Scientist: The target is the beta subunit of integration host factor, a bacterial DNA-bending protein, and the binder is a nanobody.

Target sequence: MTKADIVDQIAERTGLTKKDVAETVDSFLNAVARALANGHHIEIRGFGTFRVKDRKSRIARNPRTGEAVPVPPRKVPVFKVSKELKDMVAQG

Starting nanobody: QVQLQESGGGLVQAGGSLRLSCAVSGISGGFNAVYWYRQAPGKQRELVAIILGFGASNYADSAKGRFTISRDNTKNTVYLQMDNLKPEDTAVYYCNARIDEEDYWGQGTQVTVSS

Where is the site?

Colleague: It spans a helical stretch of the target, including E84, L85, D87, M88 and Q91, and a neighboring patch at R45, G46 and F47. Numbering runs sequentially along each chain, with no antibody scheme. All structures and binding outcomes here are computed, not measured.

Scientist: The first design changes the binder's CDR2: L to M at position 52 and N to L at position 58. L52 rests against the target's E84, L85 and M88, while N58 touches M88 and hydrogen-bonds to its backbone. What happens?

Colleague: The predicted effect is strongly negative, and no reliable pose emerges. Leucine cannot make that side-chain hydrogen bond, which may contribute.

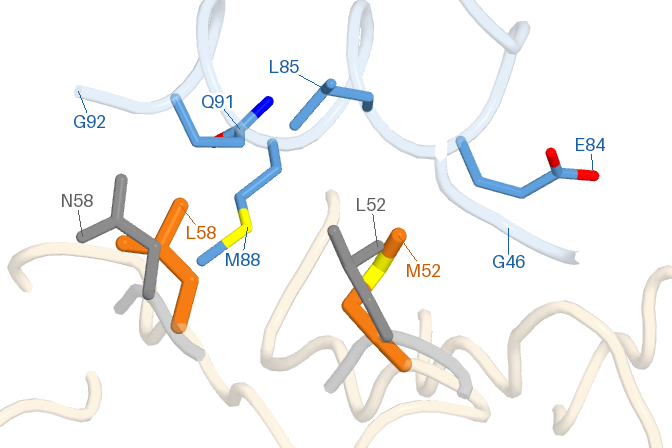
L to M at position 52 and N to L at position 58 near target L85 and M88, with old side chains gray, new ones orange and target residues blue. Only one of the repeated predictions is pictured each time, with dashes for its possible hydrogen bonds; the text counts only contacts that most of the models share.

Scientist: Next come G to R at position 30 and Y to H at position 35 in CDR1, plus S to F at position 57. G30's backbone bonds to target R45, Y35 hydrogen-bonds to D87, and S57 grazes M88.

Colleague: This is expected to reduce affinity sharply. The binder's placement is uncertain, but shorter histidine might fail to reach D87.

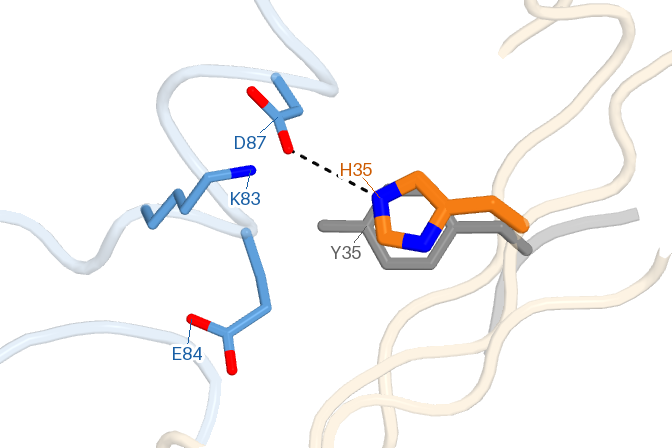
Y to H at position 35, with target K83, E84 and D87.

Scientist: What about F to V at position 54, which lies against target G46 and F47, with N to P at position 58, beside M88?

Colleague: It is inferior by the score, without a dependable pose. Valine offers less surface, and proline restricts the backbone; either could matter.

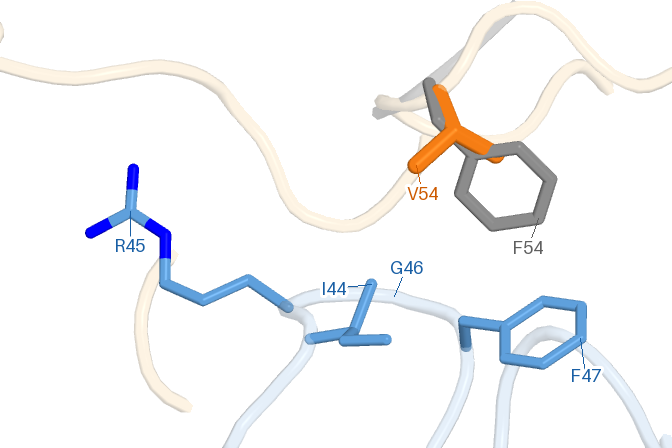
F to V at position 54, with target R45, G46 and F47.

Scientist: Binder N32 touches target R45 and E84. Suppose we take N to D at position 32 and N to M at position 58.

Colleague: That is predicted to impair binding. D32 forms a salt bridge with R45 but sits near acidic E43 and E84, so repulsion may offset it. M58 touches M88, Q91 and G92 without the old hydrogen bond, and binder I50 leaves M88.

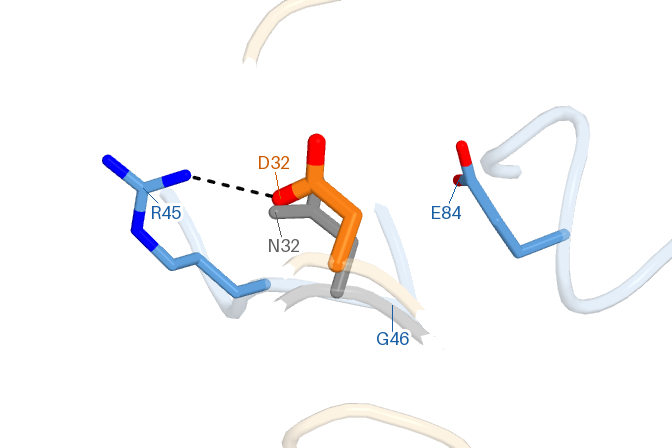
N to D at position 32, with target R45 and E84.

Scientist: And I to P at position 50 with L to V at position 52? Both original CDR2 residues contact target M88.

Colleague: The design is far inferior by the score and has no trustworthy pose. Smaller side chains probably cover M88 poorly.

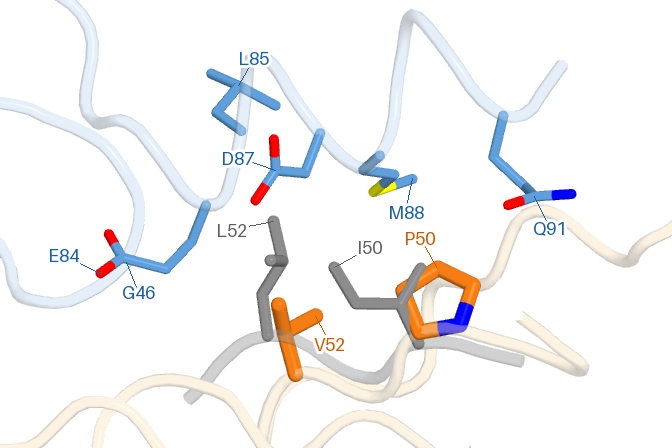
I to P at position 50 and L to V at position 52 near target L85 and M88, overlaid on the earlier design's pose.

Scientist: Take N to R at position 32, next to R45 and E84, and S to Q at position 57, at the edge of M88.

Colleague: The predicted effect is negative. R32 makes salt bridges with target E43 and E84 but loses contact with R45, while Q57 stays peripheral. Since designs with either charge at 32 fall behind, this mixed-charge patch may suit a neutral residue.

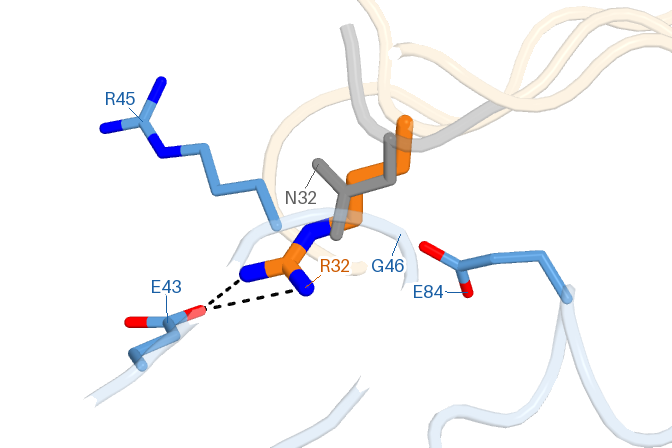
N to R at position 32, with target E43, R45 and E84.

Scientist: What if N to R at position 32 comes with G to F at position 29, where the binder only brushes R45?

Colleague: Expected affinity falls steeply. With no reliable pose, the cause remains open.

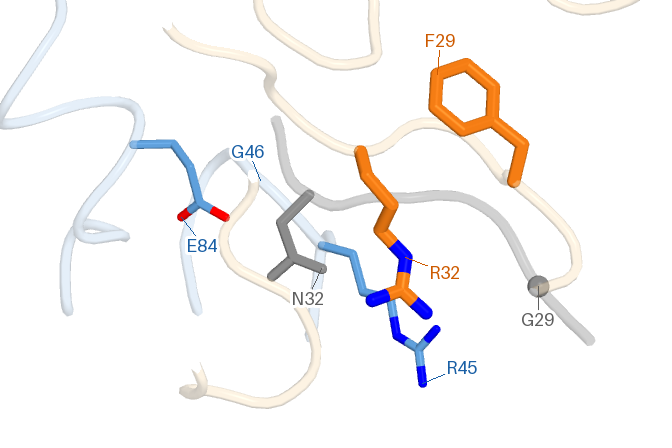
G to F at position 29 and N to R at position 32, with target R45 and E84.

Scientist: Now L to F at position 52, against E84, L85 and M88, with S to T at position 57, skimming M88.

Colleague: It is predicted to impair binding severely, and the placement is unresolved. The ring may fit less well than leucine.

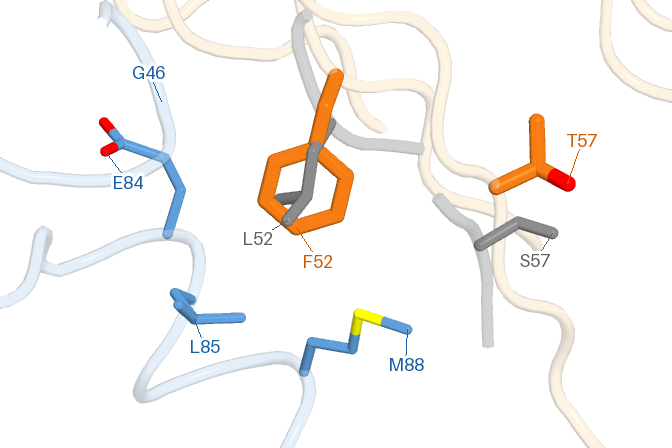
L to F at position 52 and S to T at position 57, with target L85 and M88.

Scientist: How about L to I at position 52, on that same patch, and G to V at position 29, near R45?

Colleague: The predicted effect is heavily negative, with no convincing pose. Isoleucine matches leucine's size, so shape may matter, though V29 could be responsible.

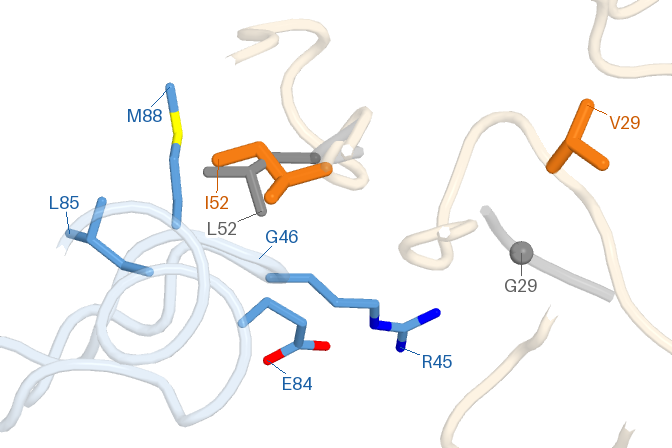
L to I at position 52 and G to V at position 29, with target R45, L85 and M88.

Scientist: Consider G to Q at position 30, I to R at position 50 and A to Y at position 56. G30 bonds to R45, and the others touch M88.

Colleague: By the score, it is greatly inferior. No pose is dependable, but charge and bulk could disturb the nonpolar cluster around M88.

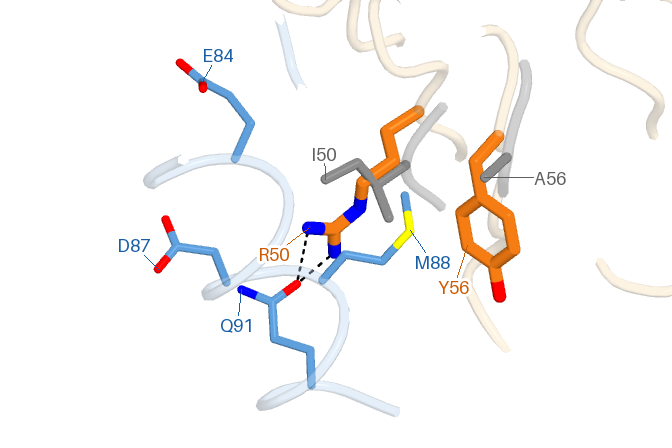
I to R at position 50 and A to Y at position 56, with target D87, M88 and Q91.

Scientist: Next are N to S at position 58 and Y to M at position 59. N58 bonds to M88's backbone, and Y59 hardly reaches Q91.

Colleague: This is expected to enhance affinity, and it becomes the incumbent, carrying both substitutions forward. S58 hydrogen-bonds to target Q91, while M59 stays marginal. Binder I50 gains contact with D87, and binder K64 bonds to G92's backbone. A small polar residue at 58 may let the helix end settle closer, though neither substitution is isolated.

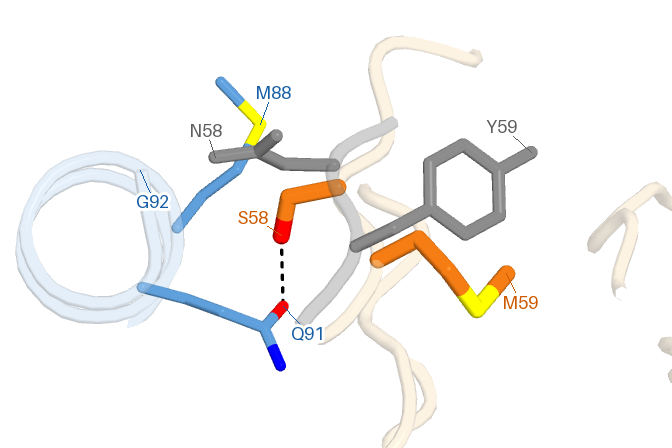
N to S at position 58 and Y to M at position 59, with target M88, Q91 and G92.

Scientist: From there, take Y to M at position 35, S to D at position 57 and, in CDR3, D to T at position 100. Y35 bonds to D87, S57 grazes M88, and D100 forms a salt bridge with R45.

Colleague: The predicted effect is very negative. Neither M35 nor T100 keeps a steady contact, and D57 remains peripheral. Losing those polar anchors probably outweighs a new hydrogen bond from binder N32 to E84.

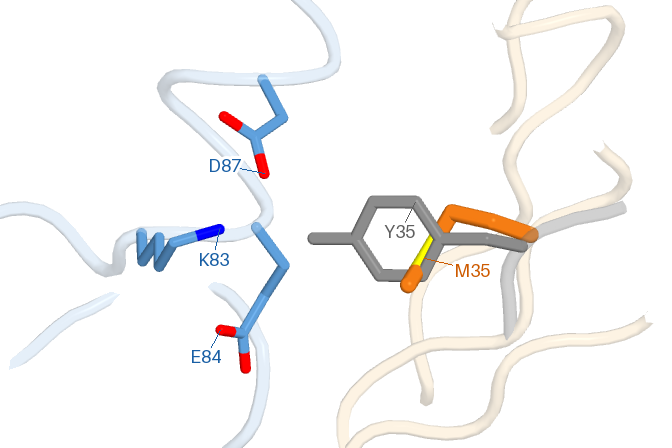
Y to M at position 35, with target K83, E84 and D87.

Scientist: And G to Y at position 30, I to E at position 50 and S to E at position 57? G30 bonds to R45, I50 touches D87 and M88, and S57 borders M88.

Colleague: Affinity is expected to drop greatly. No reliable pose results, though glutamate beside acidic D87 could be repelled.

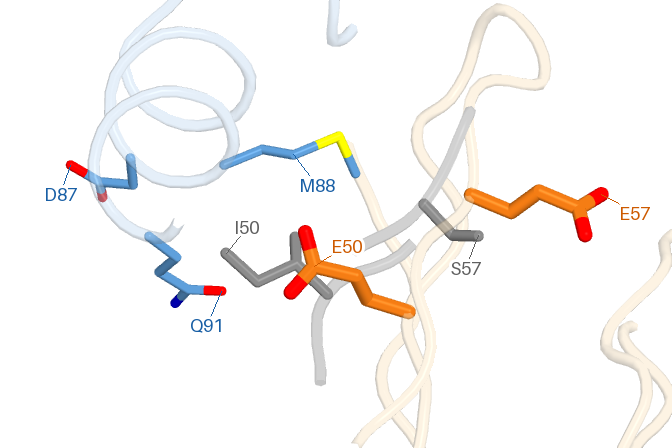
I to E at position 50 and S to E at position 57, with target D87 and M88.

Scientist: What about L to F at position 52, against E84, L85 and M88, with S to H at position 58, which bonds to Q91?

Colleague: It is far inferior to the incumbent by the score. F52 adds contact with G46, but H58 loses the Q91 hydrogen bond. Binder V48 and K64 lose their bonds to Q91 and G92, and A56 leaves M88. The larger rings may push the surfaces apart.

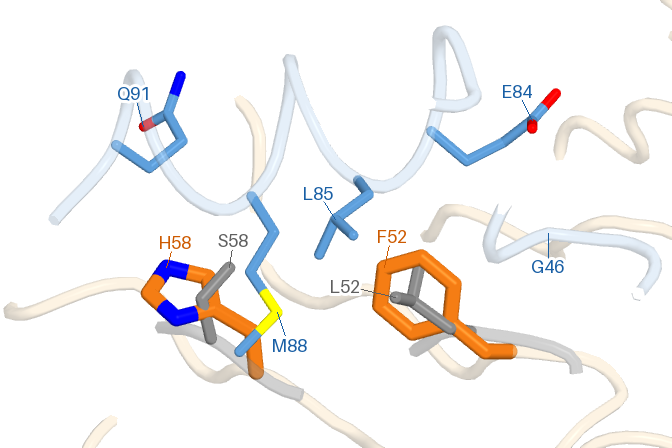
L to F at position 52 and S to H at position 58, with target L85, M88 and Q91.

Scientist: Then S to T at position 57 and M to Y at position 59, restoring the tyrosine? The current residues only skim M88 and Q91, respectively.

Colleague: That is predicted to impair binding. T57 stays marginal and Y59's backbone bonds to Q91, but the V48 and K64 bonds disappear. These edge positions may influence how their neighbors sit.

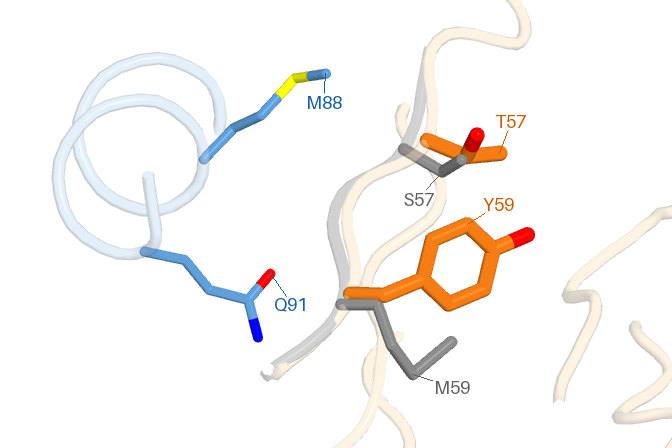
S to T at position 57 and M to Y at position 59, with target M88 and Q91.

Scientist: Consider G to R at position 29, G to N at position 53 and F to Y at position 54. G29 brushes R45, G53 has no stable contact, and F54 lies on G46 and F47.

Colleague: The predicted effect is positive, and all three enter the new incumbent. R29 forms a salt bridge with target E43 and a backbone hydrogen bond to R45, despite their like charges. N53 bonds to R45's backbone, and Y54 to G46's while keeping the ring contacts. Binder N32 now bonds to R45 and E84. Satisfying the loop's exposed polar groups probably helps, though the credit is shared.

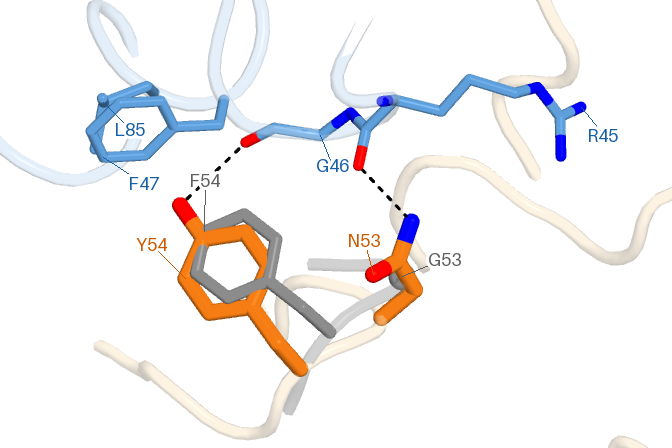
G to N at position 53 and F to Y at position 54, with target R45, G46 and F47.

Scientist: Next, F to L at position 31, A to V at position 33 and I to M at position 50. F31 grazes R45, A33 touches E84, and I50 meets D87 and M88.

Colleague: This is expected to reduce affinity substantially. The new residues keep those contacts, yet R29 loses its salt bridge, and R29 and N32 lose their hydrogen bonds to R45. CDR1 may have shifted.

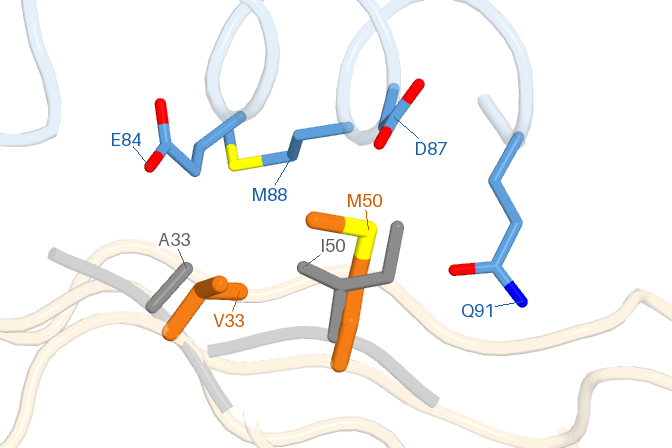
A to V at position 33 and I to M at position 50, with target E84, D87 and M88.

Scientist: What about F to L at position 31, near R45, with I to R at position 50, against D87 and M88?

Colleague: It is markedly inferior by the score, with no credible pose. Arginine could in principle pair with D87, but every design replacing I50 fares poorly, suggesting that isoleucine's shape matters.

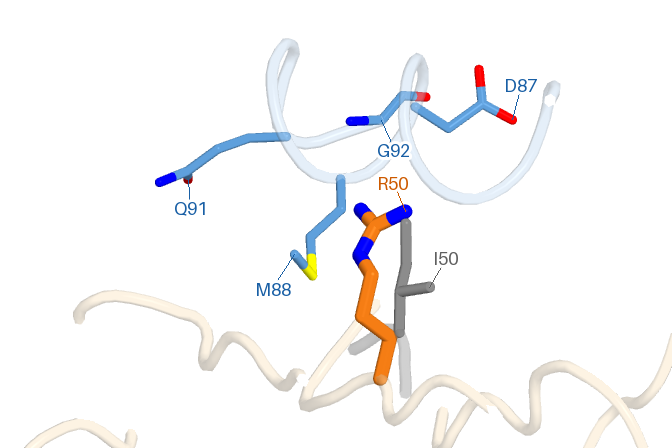
I to R at position 50, with target D87, M88 and Q91.

Scientist: Which design is best overall?

Colleague: The one carrying R29, N53, Y54, S58 and M59. It is far superior to the start by the score, and its predicted interface is moderately confident.

Final sequence: QVQLQESGGGLVQAGGSLRLSCAVSGISRGFNAVYWYRQAPGKQRELVAIILNYGASSMADSAKGRFTISRDNTKNTVYLQMDNLKPEDTAVYYCNARIDEEDYWGQGTQVTVSS

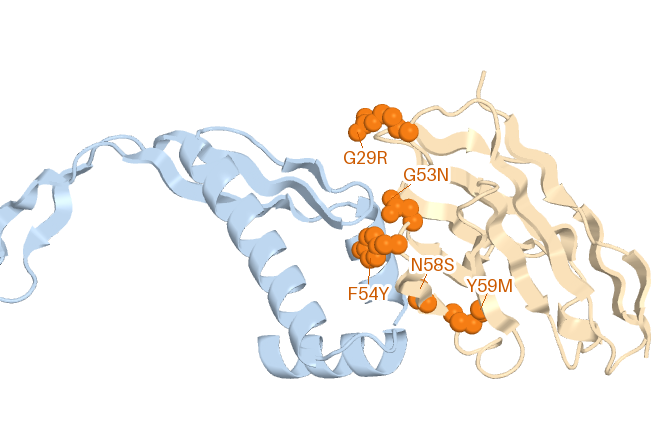
The final complex, with the target pale blue, the binder pale orange and side chains differing from the start as orange spheres.

Scientist: So what does this target want from a binder?

Colleague: The predictions favor a snug nonpolar cluster of binder I50, L52 and A56 around target M88, with polar partners nearby. For the target's E43 to F47 stretch, they favor R29, G30, neutral N32, N53, aromatic Y54 and acidic D100. Along the helix, Y35 bonds to D87, R98 pairs with E84, and small, polar S58 bonds to Q91.

They disfavor replacing G30, Y35, I50 or L52, even conservatively, adding charge at 32, and putting bulky residues or proline at 58. Because substitutions always come in groups, these preferences for individual positions remain inferences.